The starting design was a 71-residue minibinder against a DJ-1 family glyoxalase III from Dehalococcoides. All structures and outcomes here come from computation, and none was measured in an experiment.

Target sequence: MSRFAVLLAEGFEEIEFCTITDILRRADLEVKIVGLKNGLTGGSRGIRIMPDLGIDELKSSDYEVLVLPGGNPGFINMGKDQRVLELIRSAHAEGKYLAAICAGPAVLSRAGVINGKEVAIYPGVKHLLKNCTACDLRVKVEGKLITGRSPQAAMDFALTLMDMFAKPQAAKVVRDEMLV

Starting binder: SALLEDPDFRAFVRYVRQFAPFYDPEDYEAYGGPDPDTDEGWARFVLSYYLNDPNARETYRDFLERLRRRQ

In silico complex, binder last:
């Protein structure tokens, strides 16, 4: 059973964060909300979320998939945080799955773990990609890298992760309930 | 450069200023030009550094397309 660590930074994108967390939990997947701080975290549009734990408390043995929602300034706050960059680098070196949506792939690029890849990313931040390129897909899967383009792609992104990691019966139930 | 006087380019310069934290001190030193912390230094950094990068040129093209749709 794959376990998820979903990062939560001040300025996170509410549609992306909530859709990912909701869909994965509906599919009976373990999801930890990992805050850059231990307190209430405000999204780009003012929804406040209490994380389950802080990034300094996250143990590598407790998850297999690291997920970066986007959001402005959430992705900037992640990209400035050396703990986030080191977490991404460690997760990549350990062969974990990396998933990022909207501006989140720019944070993966800053960590230097997607060189040579072609990723889905929010068009307005393509210039932040180093040694990698953007594609026009809403969701792109390349090995252990899953990327999504925008808040509009959040459902497809979450359902893709669900299909990859949930039991087939659980995934079917979720799709039936969500009318997808 | 004529681009430094283009209002659409100046709008792009202002748009991308928010992403300055994604550049390391080494990027600014390699750039070699005016201090990017000033408005004019930033504009010249965007002109010289950004638009020599294919991803940045793509971003500028997408920015212009969105800007024109709102007009």
């Amino acid at each position: 059973m794959s376990r998820f660590a979903v990062l939560l930074a001040e300025g996170f994108e509410e549609i992306e964060f909530c859709t990912i967390t909701d869909i994965l939990r509906r599919a009976d997947l373990e999801v930890k909300i990992v805050g850059l701080k231990n307190g209430l975290t405000g999204g780009s549009r003012g929804i406040r979320i209490m994380p389950d734990l802080g990034i300094d408390e996250l143990k590598s043995s407790d998850y297999e998939v690291l997920v970066l929602p986007g959001g402005n300034p959430g992705f900037i706050n992640m990209g400035k945080d050396q703990r986030v960059l080191e977490l991404i680098r460690s997760a990549h070196a350990e062969g974990k799955y990396l998933a990022a949506i909207c501006a989140g792939p720019a944070v993966l690029s800053r960590a230097g773990v997607i060189n040579g890849k072609e990723v889905a990313i929010y068009p307005g931040v393509k210039h932040l990609l180093k040694n990698c390129t953007a594609c026009d897909l809403r969701v792109k899967v390349e090995g252990k890298l899953i990327t999504g383009r925008s808040p509009q792609a959040a459902m497809d992104f979450a359902l893709t992760l669900m299909d990859m990691f949930a039991k087939p019966q659980a995934a079917k139930v979720v799709r039936d309930e969500m009318l997808v | 450069s004529a681009l430094l006087e283009d209002p659409d380019f100046r709008a792009f310069v202002r748009y991308v200023r928010q992403f300055a934290p994604f550049y390391d001190p080494e990027d600014y030193e390699a750039y070699g030009g005016p201090d990017p912390d000033t408005d004019e230094g930033w504009a010249r950094f965007v002109l010289s550094y950004y638009l020599n990068d294919p991803n940045a040129r793509e971003t500028y093209r997408d920015f212009l397309e969105r800007l024109r749709r709102r007009q």

The binder's first helix laid Phe19 and Phe22 on a largely hydrophobic target patch that included Phe75, Ile76, Val107 and Leu128. Binder Tyr15, Tyr50 and Thr59 gathered around target Gly124 and His127. At the edges, binder Asp24, Asp27, Glu58 and Asp62 formed salt bridges with target Arg110, Lys130 and Lys126.

## Candidate 1

The binder bearing Y15L+F19Y+P21V+A56S was predicted to stick to the target worse than the starting design. Leu15 lost the tyrosine's packing and hydrogen bond at target Gly124, a plausible cause. Tyr19 added contact with target Ile76, Val21 traded that contact for a backbone hydrogen bond to Arg110, and Ser56, like alanine, only grazed His127.

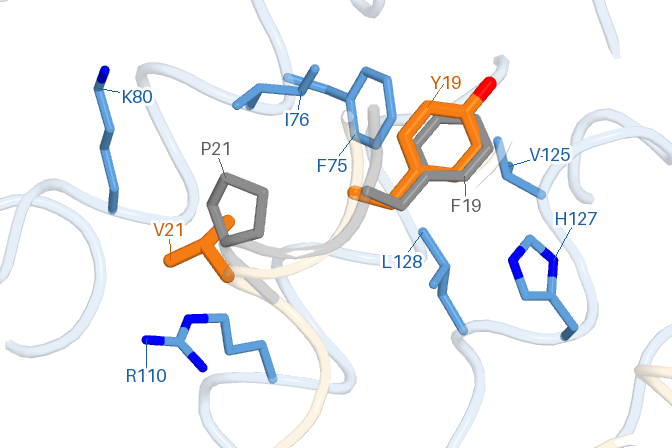
F19Y and P21V near target Phe75, Ile76, Lys80 and His127, with old side chains gray, new ones orange and target residues blue. Here and below, any dashes link polar atoms that lie close in one sampled model; some don't hold up in repeat predictions, and the text doesn't count them.

## Candidate 2

P21V+F22R+E58F+T59I rendered the binder far less potent in the prediction, with no reliable placement on the target. Arg22 put a charge into the hydrophobic patch, beside target Arg110, which was probably costly. The third helix also gave up the side chains that had bridged to target Lys126 and hydrogen-bonded to His127.

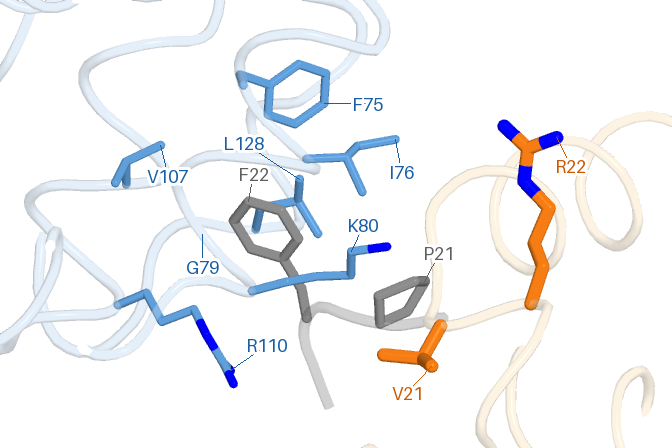
F22R and P21V, laid onto the earlier pose, near target Phe75, Ile76, Val107 and Arg110.

## Candidate 3

In the Y15L+F22L variant, predicted recognition of the target was far poorer, and the binding position was uncertain. Leucine is hydrophobic but may be too small to cover Phe22's patch. Tyr15's hydrogen bond to target Gly124 was also forfeited, so the effects could not be separated.

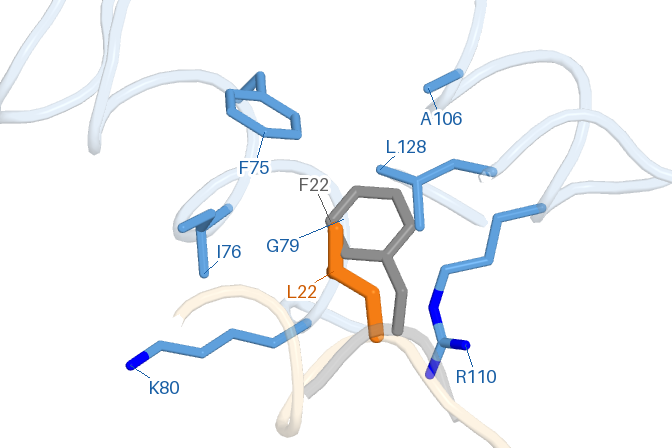
F22L amid target Phe75, Ile76, Ala106 and Leu128.

## Candidate 4

The binder bearing P21S+A56I was predicted to stick better, and it became the working design. Ile56, on the third helix, rested against target His127, which alanine had scarcely reached. Ser21 left target Ile76, stayed on Lys80 and gained a backbone hydrogen bond to Arg110. Binder Tyr49 gained a hydrogen bond to His127's backbone, while Tyr50 stopped packing there and Asp62 moved from target Lys126 to Pro123. Either mutation could have helped.

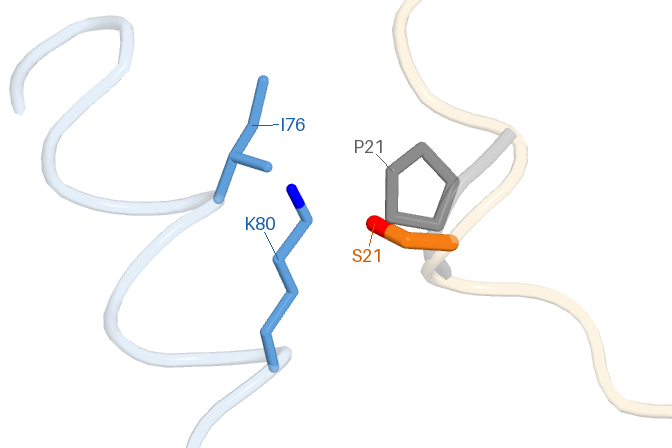
P21S beside target Ile76 and Lys80.

## Candidate 5

D8E+Y49F+D62A+R69A made the binder more potent in the prediction, and all four were carried forward. Phe49, on the second helix, replaced the hydrogen bond with packing on target His127, and binder Tyr23 now both packed on and hydrogen-bonded to that histidine. Ala62 stayed against target Pro123, whose nonpolar ring may suit an uncharged neighbor. Positions 8 and 69 made no lasting target contact.

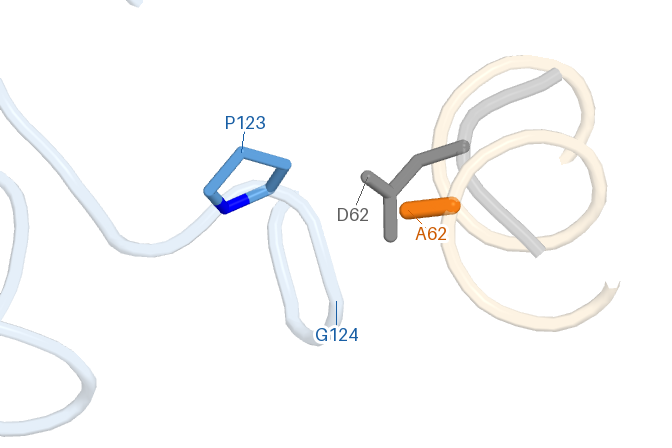
D62A beside target Pro123 and Gly124.

## Candidate 6

In the Y23F+N52L variant, computed recognition was poorer than in the working design. Without the hydroxyl, loop residue Phe23 lost both the hydrogen bond and the packing at target His127, keeping only Leu128. Binder Gln18 also lost its hydrogen bond to target Asn72. Position 52 lay off the interface.

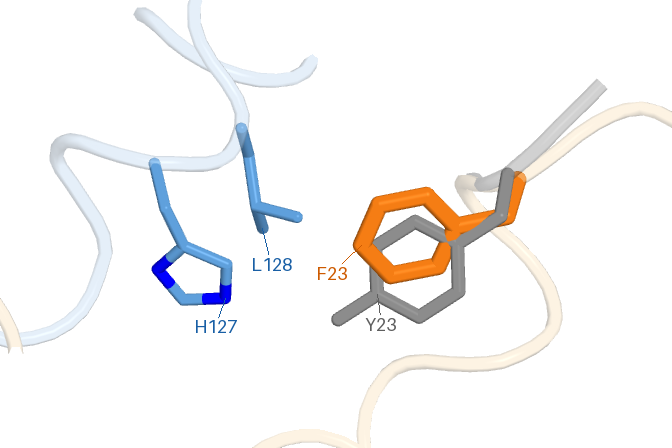
Y23F beside target His127 and Leu128.

## Candidate 7

The binder bearing A30K+E58D was expected to stick better, and it became the working design. Glu58 had by now only leaned on target Lys126, whereas the shorter Asp58 also formed a salt bridge, perhaps by placing its charge better. Binder Tyr15 regained its packing on target Gly124. Lys30, in a loop, made no lasting target contact, though an indirect contribution remained possible.

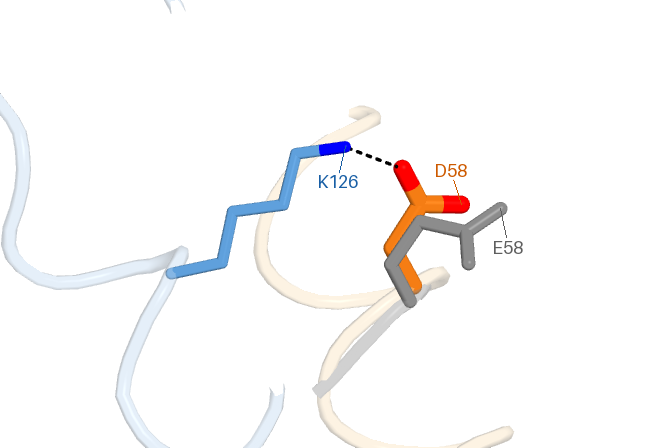
E58D beside target Lys126.

## Candidate 8

F49D+I56A left the binder far less potent in the prediction. Both replacements only brushed target His127, and binder Tyr23 lost its hold there too. This suggested that the histidine favors an enclosure of bulky side chains, which aspartate and alanine could not supply.

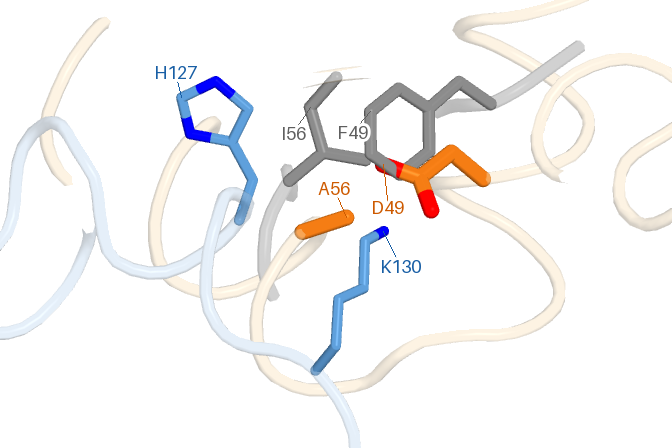
F49D and I56A near target His127 and Lys130.

## Candidate 9

In the Y15R+S21A+D24Q+Y28N variant, modelled recognition was far poorer, with no dependable docking position. Arg15 replaced the ring that lay on target Gly124, and neutral Gln24 could not keep the salt bridge to Arg110. Ala21 and Asn28 altered lighter side-chain contacts, but no single cause could be picked out.

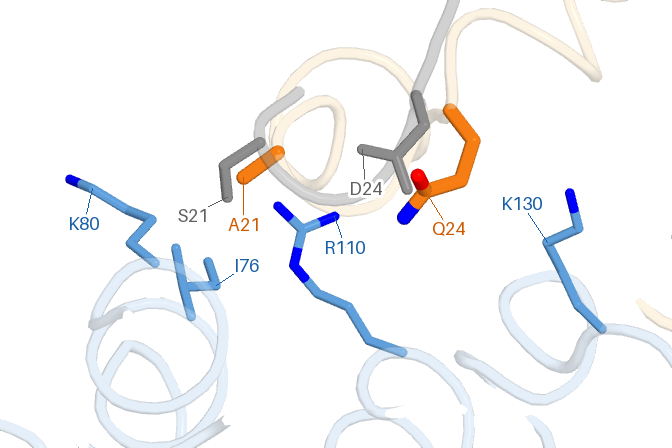
S21A and D24Q near target Ile76, Lys80, Arg110 and Lys130.

## Candidate 10

The binder bearing S21P+I56V was predicted to stick far worse than the working design. Pro21 regained target Ile76, and the backbone hydrogen bond to Arg110 shifted to binder Phe22. Val56 still touched target His127, but binder Tyr23 came away from it. The rigid proline, the smaller valine or both may have disturbed the fit.

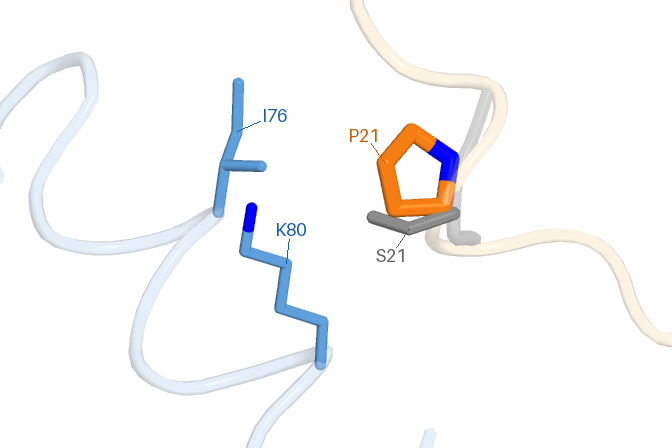
S21P beside target Ile76 and Lys80.

## Candidate 11

D39P+L51R lowered the binder's predicted potency sharply. Neither second-helix position held a target contact before or after, and the lost packing of binder Tyr15 on Gly124 and Asp27 on Lys130 hardly explained so large a drop. A proline and a new charge may have unsettled the binder's own fold.

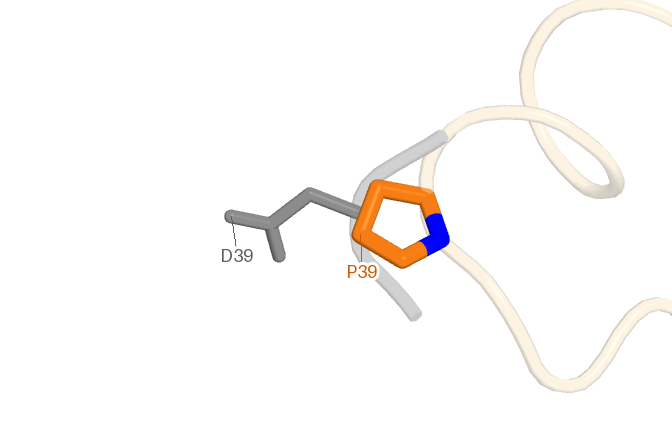
D39P, with no target residue close enough to be drawn.

## Candidate 12

In the Y23F+N52L variant, now built on candidate 7, predicted recognition was poorer. Phe23 again kept target Leu128 and lost His127. The binder's first helix also loosened, with Tyr15, Gln18 and Phe19 losing contacts at target Gly124, Asn72 and Val125, respectively.

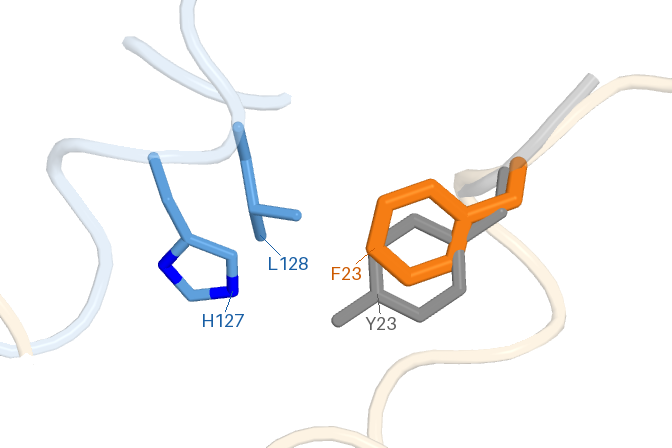
Y23F near target His127 and Leu128.

## Candidate 13

The binder bearing Y15L+V16L+N55V+T59E was predicted to stick far worse and could not be placed with confidence. Thr59 had hydrogen-bonded to target Pro123 and His127, a close fit that a longer, charged glutamate would probably disrupt. Leu15 again lacked the tyrosine hydroxyl, while Leu16 and Val55 changed residues bordering target His127 and Lys126, so the cause remained open.

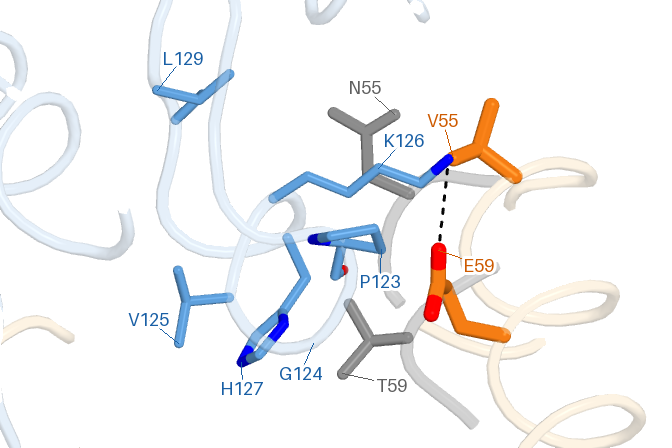
T59E and N55V along the target stretch from Pro123 to Leu129.

## Candidate 14

R10E+Y23F made the binder less potent in the prediction. The charge reversal at first-helix position 10 involved no lasting target contact. Phe23 once more let go of target His127, this time without N52L, which pointed toward the missing hydroxyl.

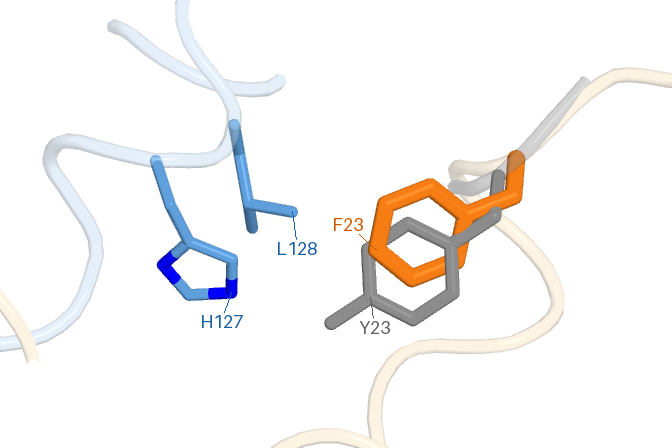
Y23F next to target His127 and Leu128.

## Candidate 15

In the Y23F+S48G variant, computed recognition was poorer. Phe23 retained only target Leu128, and Gly48 lay off the interface, though glycine might weaken the second helix. Y23F was never tried alone, but the same result with different partners implicated it.

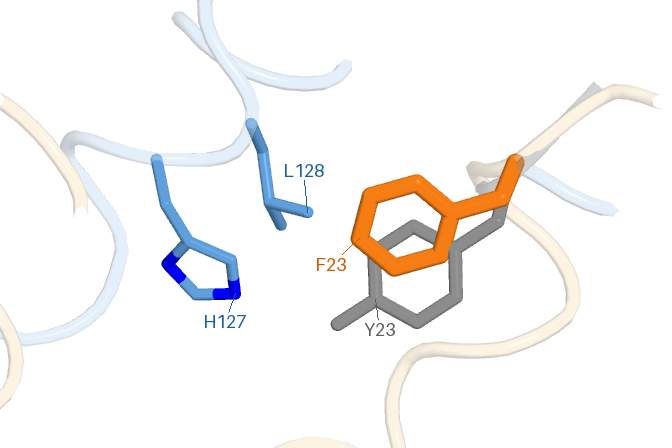
Y23F with target His127 and Leu128.

## Candidate 16

The binder bearing Q18E+A62D was expected to stick worse than the working design. Glu18 lost the hydrogen bond to target Asn72, possibly because glutamate lacks glutamine's donor group. Asp62 still met target Pro123, but returned a charge to that nonpolar contact.

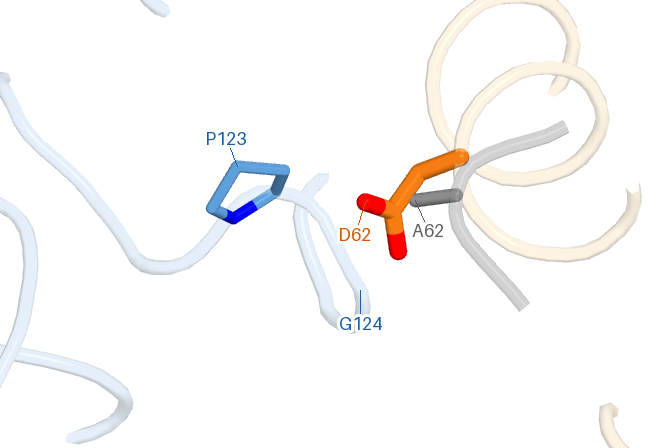
A62D beside target Pro123 and Gly124.

## Candidate 17

I56L+D58P rendered the binder far less potent in the prediction, with no trustworthy pose. Pro58 could not bridge to target Lys126 and probably distorted the third helix. Leu56 changed the shape offered to His127, but its own effect was unresolved.

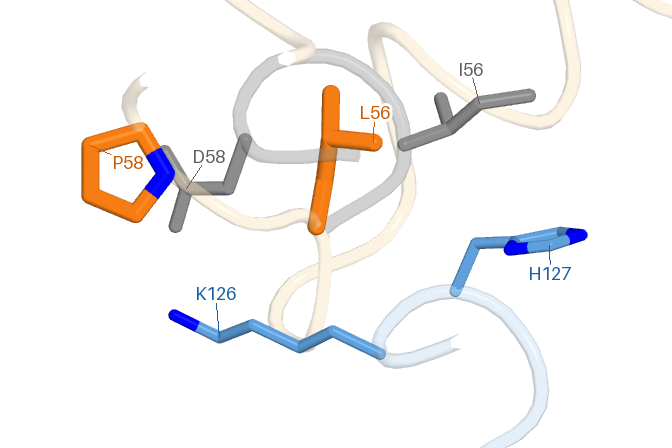
D58P and I56L, laid onto the earlier pose, near target Lys126 and His127.

## What the predictions favor

Candidate 7 was the best design overall, carrying D8E+P21S+A30K+Y49F+A56I+E58D+D62A+R69A. It was predicted to bind far better than the start, with a confidently modelled interface.

Final binder: SALLEDPEFRAFVRYVRQFASFYDPEDYEKYGGPDPDTDEGWARFVLSFYLNDPNIRDTYRAFLERLRARQ

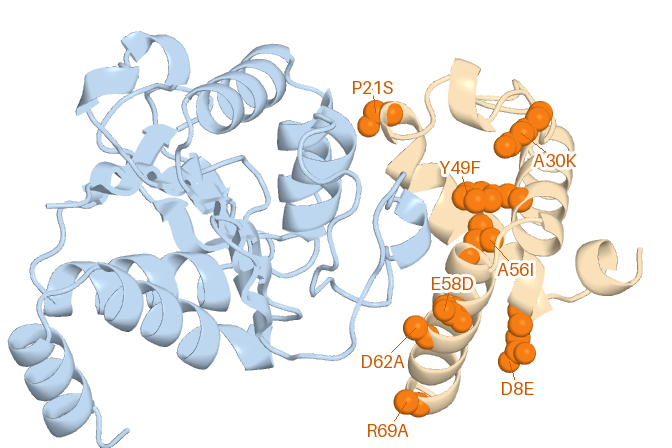
The final complex, with the target pale blue, the binder pale orange and side chains that differ from the start as orange spheres.

Since mutations always came in groups, preferences at single positions are inferences. The predictions favor aromatic rings at binder positions 19 and 22 for the target's Phe75, Ile76 and Leu128 patch. They also favor enclosing target His127 with Tyr23, hydroxyl included, the bulky nonpolar Phe49 and Ile56, and the small, hydrogen-bonding Thr59.

Around this core, the favored binder has Tyr15 at target Gly124, Gln18 at Asn72, Ser21 at Lys80 and a small, uncharged residue at 62 against Pro123. Acidic residues at 24, 27 and 58 meet target Arg110, Lys130 and Lys126. The predictions argue against replacing Tyr15 or Phe22, shrinking the side chains around His127, putting charge at 22, 49 or 59, and introducing helix prolines or a charge at 51, even away from the interface.